User: The target is a type II toxin-antitoxin system HicB family antitoxin from Sutterella.

Target sequence: MKYIIAIEPADRENPDFGVIIPDLPGSFSQGSDLDDAVRNAQAAAELWLGAAFDAGQSTPKPSNFDDLREAHPEWAGWIWAAVDIDLSRLSGKTERINVTLPQRVLRRLDALAKRSGDTRSGYIARQVMSGEWK

Starting minibinder: SITSELFYQVFKFLKLLFEDEKDEEKKIRTIKRFLKYMKEEVKRRSGETLTEKEMDEFYEELKNLLIN

Modelled complex:
């Protein structure tokens, strides 16, 4: 899942790069250079989404770039990028479970997981974490 | 409220960002930057503009909580 980020450039008063993730309200970060700013933004997004999951909240749907740019003229001259978030990595420690599924359902699950380059459990986790929680 | 939720989030992110940071001047600049971002987000989500007095109070609170 990819979230657009807006990077405030360093200047004479602040040598660091600030970052806002508009679809994750309050997800602010900064870095000492562009690479550091992007890494810290990804970490901030992961923390924000982890907390939202723990609170039983849905994951926000990513907005497209053009809509965000139009909504934020105050960020003119800022640097735009994106961070790719693997929601399955937010699930924490693993537990082993045993389930019984209809054979057609199980075959479809395995086909979908294979098409995505996932294990069975990895695909399940990603689908659960990307869905609406309400 | 929107302001309370955003302030708590600002505090949490600053706390994590400052965990290994020793430079007090950098911490002060960072607090001010994040409060500017919060002010803009409060205005966007609620239409409300935080006053300079409110912003000064938030700044002093974050400074007291995060810088000793």
């Amino acid at each position: 899942m990819k979230y657009i980020i807006a990077i405030e450039p360093a200047d004479r008063e602040n040598p660091d790069f600030g970052v806002i993730i508009p679809d994750l309200p309050g997800s602010f970060s900064q870095g000492s250079d562009l690479d550091d700013a992007v890494r810290n933004a990804q970490a901030a997004a992961e923390l924000w989404l982890g907390a939202a999951f723990d609170a039983g909240q849905s994951t926000p749907k990513p907005s497209n770039f053009d809509d965000l740019r139009e909504a934020h003229p105050e960020w003119a001259g800022w640097i735009w990028a994106a961070v790719d978030i693997d929601l399955s990595r937010l699930s924490g420690k693993t537990e082993r479970i045993n389930v019984t599924l209809p054979q057609r359902v199980l075959r479809r699950l395995d086909a979908l997981a294979k098409r995505s380059g996932d294990t069975r459990s990895g695909y399940i986790a990603r689908q659960v974490m990307s869905g609406e929680w309400k | 409220s929107i302001t309370s939720e955003l302030f708590y989030q600002v505090f949490k992110f600053l706390k994590l960002l400052f965990e290994d940071e020793k430079d007090e001047e950098k911490k002060i600049r960072t607090i001010k930057r994040f409060l500017k971002y919060m002010k803009e987000e409060v205005k966007r989500r609620s239409g409300e503009t935080l006053t300079e007095k409110e912003m000064d109070e938030f700044y002093e609170e974050l400074k007291n909580l995060l810088i000793n």

Expert: All structures and effects on binding here are computed predictions, plausible but not measured.

User: The first trial is L6W+F13V+R33L. Binder L6 grazes target P25 and G26, and F13 rests against target G26, S27, A44, L47 and W48. Binder R33 forms a salt bridge with target E8 and hydrogen bonds with Q30 and the D16 backbone. Should I expect binding to stay intact or change?

Expert: Expect a large change for the worse. No reliable binding pose emerges. Losing the arginine's polar bonds could matter, but the mutations cannot be judged separately. The starting design remains the parent, on which the next trial builds.

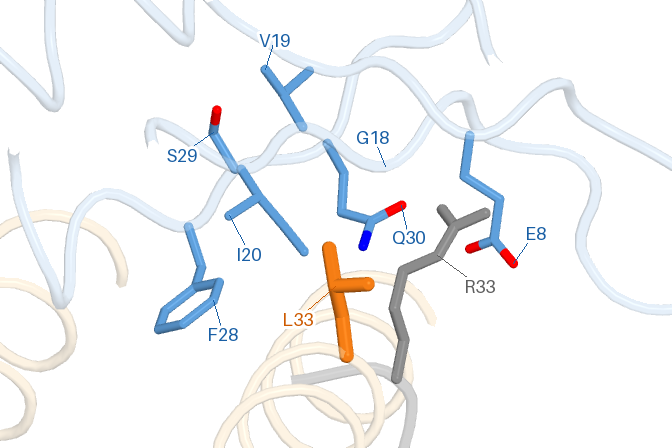
R33L is shown near target E8, G18 and Q30, with the old side chain gray, the new one orange and target residues blue. The close-ups each come from a single predicted structure, whose polar contacts are dashed; the description keeps to bonds found in a majority of the models.

User: Binder L6 brushes target P25 and G26, L16 brushes target L47, and R45 lies against target P25. Is L6V+L16M+R45M likely to hurt the interaction?

Expert: No, it is predicted to stay about the same, so the parent is kept. V6 skims target G26, M16 settles on target L47, and M45 still meets target P25, suggesting that this contact needs no charge. Binder Q9 and E41 also gain contact with target G26, without evident benefit.

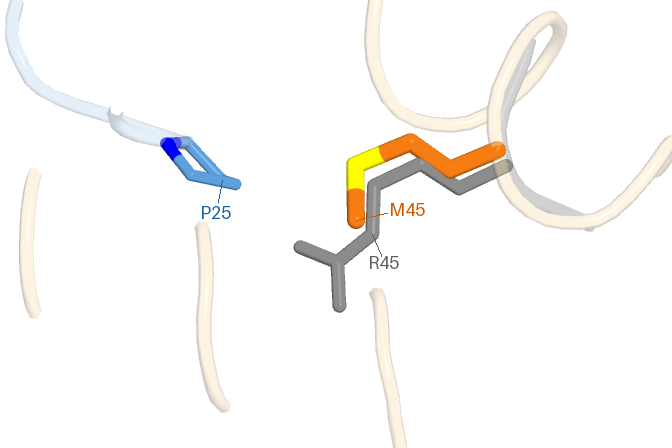
R45M is shown beside target P25.

User: Binder F13 sits on the patch around target L47 and W48, R29 touches target N14 and P15, and E41 just reaches target P25. Tell me if F13M+R29W+E41R compromises binding.

Expert: Yes, predicted binding is severely compromised. The binder cannot be placed with confidence, so no contacts reveal whether the altered shapes or the charge reversal is responsible.

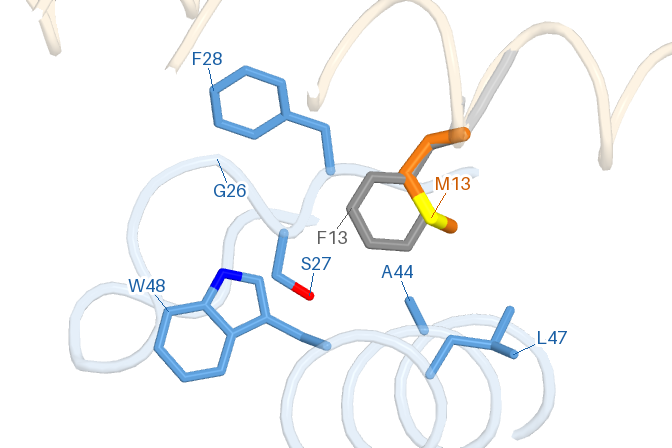
F13M is overlaid on the parent's pose, near target A44, L47 and W48.

User: Binder Y37 hydrogen-bonds to target E8 and nestles against I20, F28 and W78. Does Y37W strengthen the binder's hold?

Expert: No, modelled binding gets much weaker, with no dependable pose. Tryptophan is bulkier and lacks tyrosine's hydroxyl, so it probably fits this hydrophobic site poorly and cannot reproduce the bond to target E8.

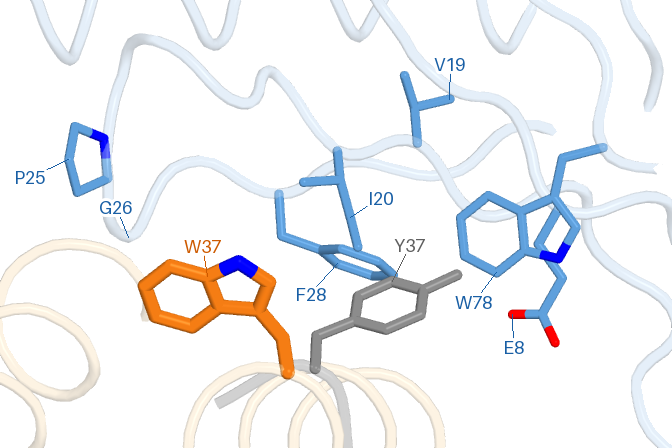
Y37W is shown among target E8, I20, F28 and W78.

User: Binder F34 lies against target F28 and S29. Does the F34I variant bind less or more avidly than the parent?

Expert: Far less avidly, by prediction. I34 touches the same residues, so the contacts alone don't explain it. A flat ring may cover this stretch of target strand better than a branched side chain.

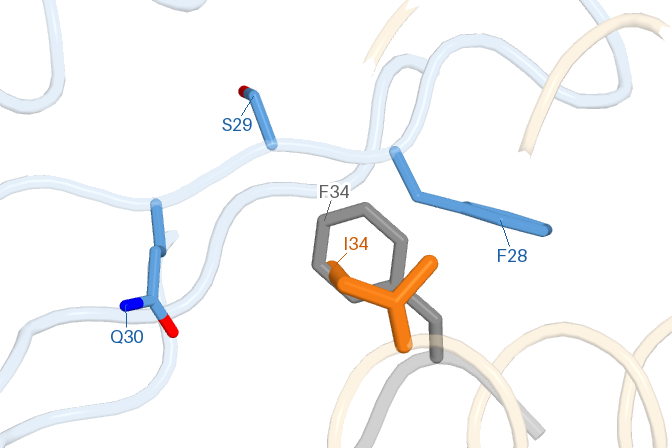
F34I is shown against target F28, S29 and Q30.

User: Next is R29Y+R33K+F34Y. Binder R29 touches target N14 and P15, R33 bonds to target E8, D16 and Q30, and F34 covers target F28 and S29. Should I expect binding to hold or change?

Expert: Expect it to change, much for the worse, with no trustworthy pose. Lysine keeps arginine's charge but is less able to bridge several partners, and tyrosine adds a hydroxyl that may be hard to bury at position 34. Either could contribute, as could R29Y.

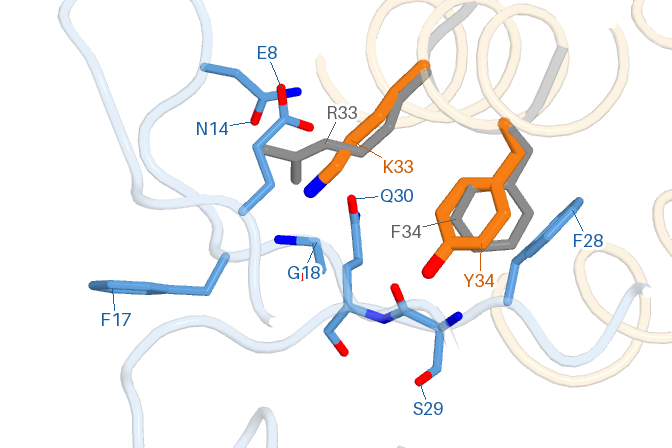
R33K and F34Y are overlaid on the parent's pose, near target E8, F28, S29 and Q30.

User: Binder E41 only grazes target P25. Is E41Q likely to hurt the interaction?

Expert: No, it is predicted to help, and this variant becomes the parent. Q41 hydrogen-bonds to the target's G26 backbone and leans on F28. Binder L6, Q9 and R44 gain contacts with target P25, G26 and the A71 backbone, respectively. A neutral amide that can donate hydrogen bonds probably suits this spot better than a carboxylate: E41 makes similar contacts in the second trial without an overall gain.

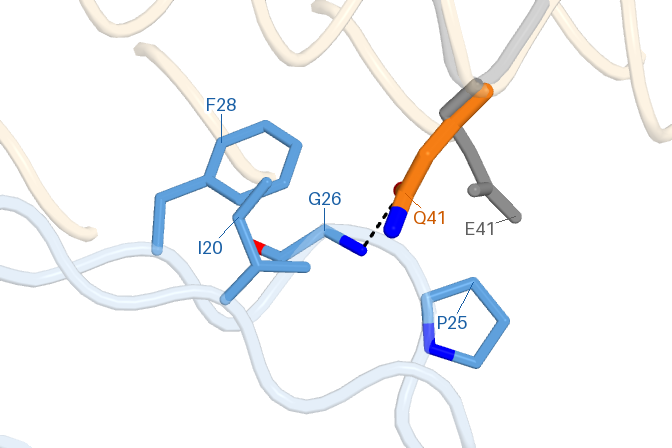
E41Q is shown near target P25, G26 and F28.

User: Binder R29 touches target P15, and R45 touches target P25. Binder R44 hydrogen-bonds to target A71 and H72 and forms a salt bridge with E74. Tell me if R29K+R44K+R45Y compromises binding.

Expert: Yes, computed binding suffers badly. K29 and Y45 bond to the backbones of target E13 and P22, respectively, but K44 merely rests on target H72. Losing the polar bonds of R44 may outweigh those gains, though no trial isolates it.

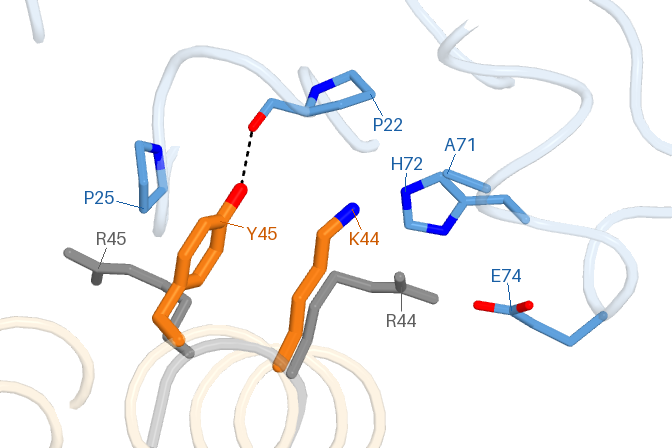
R44K and R45Y are shown with target P22, P25, A71, H72 and E74.

User: Binder Q9 touches target G26, K36 pairs with target E8, and E48, in a binder loop, has no lasting contact. Does Q9G+K36R+E48K strengthen the hold?

Expert: No, predicted binding stays roughly where it is, and the parent stands. G9 hardly reaches target G26, R36 keeps the salt bridge, and K48 finds no steady partner. Binder K12 and Y37 pick up target L47 and G18, respectively, perhaps offsetting a small loss.

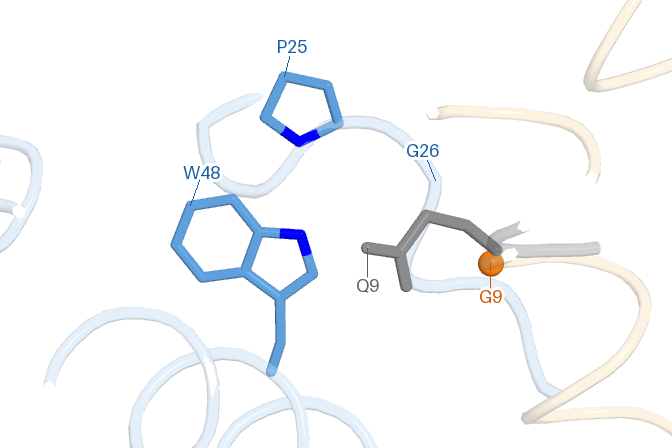
Q9G is shown near target P25, G26 and W48.

User: Binder R29 and R45 touch target P15 and P25, while Q41 engages target G26 and F28. Does R29M+Q41W+R45M bind less or more avidly than the parent?

Expert: Much less avidly, as modelled. M29 shifts to target N14, and M45 stays on target P25. W41 spreads over target I20, P22, H72 and W75 but gives up the backbone bond. Hydrophobic bulk may be a poor substitute for that bond, although the other mutations could share the blame.

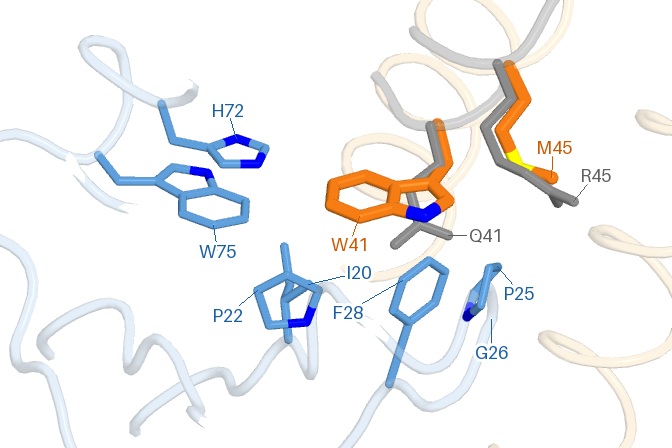
Q41W and R45M are shown among target I20, P25, G26, H72 and W75.

User: Binder R45 rests on target P25. Should I expect R45K to leave binding intact?

Expert: Yes, expect it to stay essentially intact. K45 keeps the contact, probably because lysine offers the proline a similar hydrocarbon stem. The parent is unchanged.

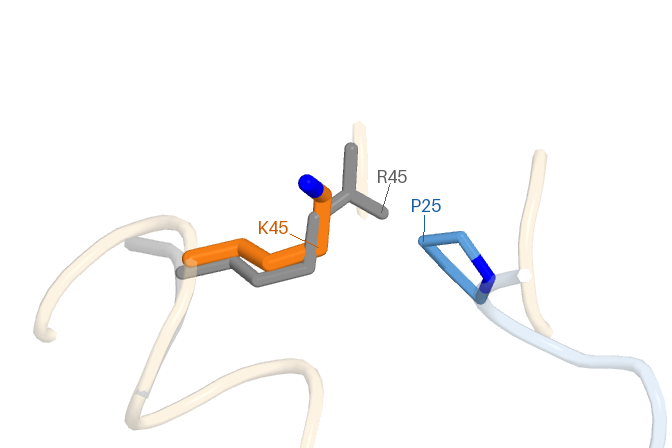
R45K is shown beside target P25.

User: Binder K12 just brushes target A51. Is K12L likely to hurt the interaction?

Expert: No, the predicted interaction is about the same. L12 makes no persistent contact, which suggests a peripheral position. The mutation is not carried forward.

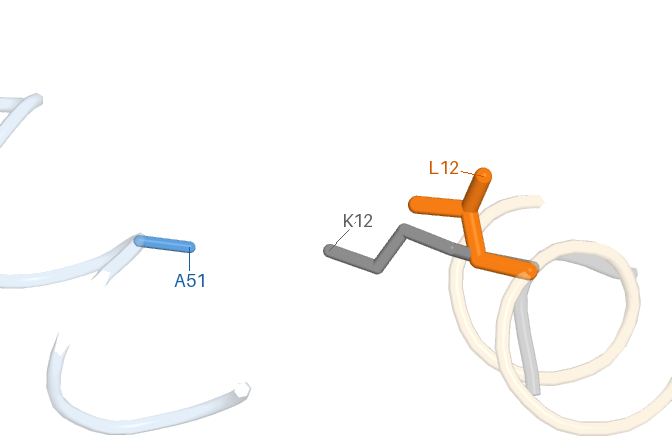
K12L is shown near target A51.

User: Binder K12 skims target A51, L17 touches target Q30, and F34 covers target F28 and S29. Tell me if K12N+L17I+F34L compromises binding.

Expert: Yes, heavily, according to the prediction. N12 grazes target L47, I17 loses contact, and L34 keeps the same neighbours. Binder F13 slides from target G26 and S27 to F28 and S29, and binder L6 loses its contact with target P25. Removing the ring at position 34 is a plausible cause, given F34I, but is not isolated here.

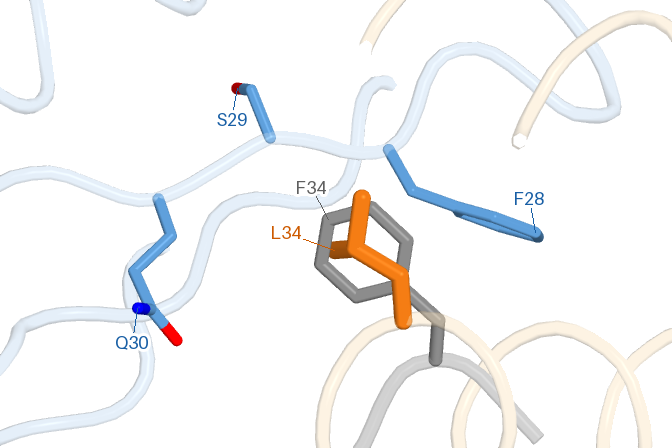
F34L is shown against target F28, S29 and Q30.

User: Binder K36 forms a salt bridge with target E8. Does K36F strengthen the hold?

Expert: No, computed binding stays roughly level, and the parent is retained. F36 has no steady contact, and binder Y37 no longer presses against target E8. The bridge appears dispensable, perhaps because binder R33 also pairs with that glutamate.

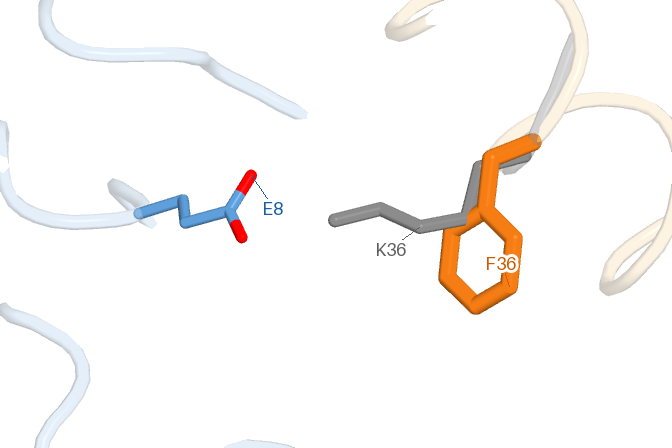
K36F is shown near target E8.

User: Binder L17 leans on target Q30. Does the L17I variant bind less or more avidly than the parent?

Expert: About equally avidly, by prediction, so the parent stays. I17 loses the contact, and binder R33 loses its hydrogen bond to target Q30. Neither seems essential, and L17I alone does not explain the drop with K12N+L17I+F34L.

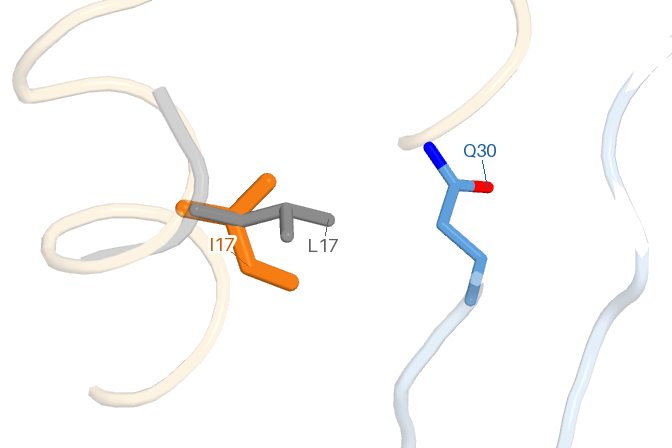
L17I is shown near target Q30.

User: Binder F13 covers target G26, S27, A44, L47 and W48, K36 pairs with target E8, and R45 touches target P25. Should I expect F13S+K36R+R45K to leave binding intact or change it?

Expert: Expect a change for the better, making this the new parent. S13 hydrogen-bonds to the backbone of target G26 and F28, while R36 and K45 preserve the old contacts. Binder Q9 now reaches target W48, and L16 meets target A43 and L47. Serine may satisfy the target's backbone while its neighbours take over the hydrophobic patch, but F13S is never tried alone, so the gain belongs to the combination.

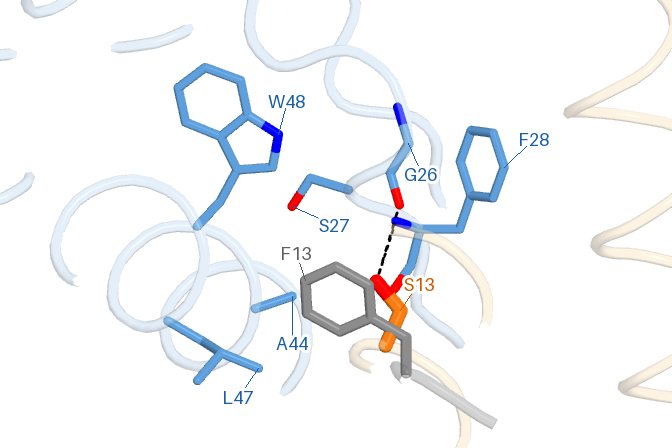
F13S is shown with target G26, F28, L47 and W48.

User: Which design is best overall?

Expert: The one carrying F13S+K36R+E41Q+R45K, which is predicted to bind far better than the start.

Final sequence: SITSELFYQVFKSLKLLFEDEKDEEKKIRTIKRFLRYMKEQVKRKSGETLTEKEMDEFYEELKNLLIN

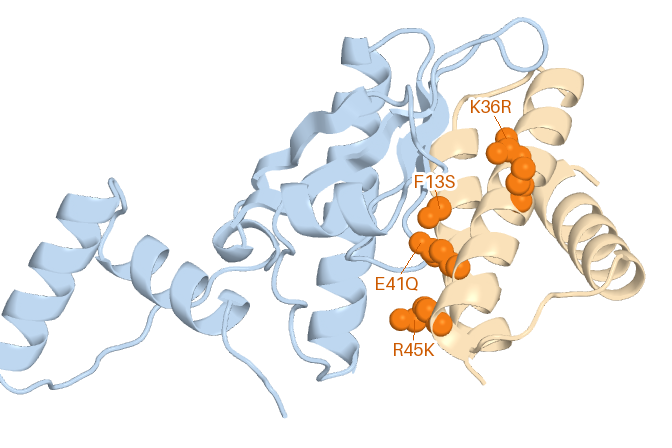
The final complex is shown with the target pale blue, the binder pale orange and side chains that differ from the start as orange spheres.

User: What does this target want from a binder?

Expert: The predictions favor aromatic packing around target F28, flanked by hydrogen bonds to the target's backbone. On the binder's second helix, the clearest evidence supports phenylalanine at 34, tyrosine at 37 and neutral glutamine at 41. They also favor keeping R33 for target E8 and D16, and R44 for target A71, H72 and E74, though that rests on combined mutations. On the first helix, the best design has a small hydrogen-bonding serine at 13, with Q9 and L16 covering the nearby target helix.

Binder positions 12, 17, 36 and 45 tolerate some substitution. The predictions argue against branched aliphatic residues at 34, tryptophan at 37 and, less certainly, arginine or tryptophan at 41.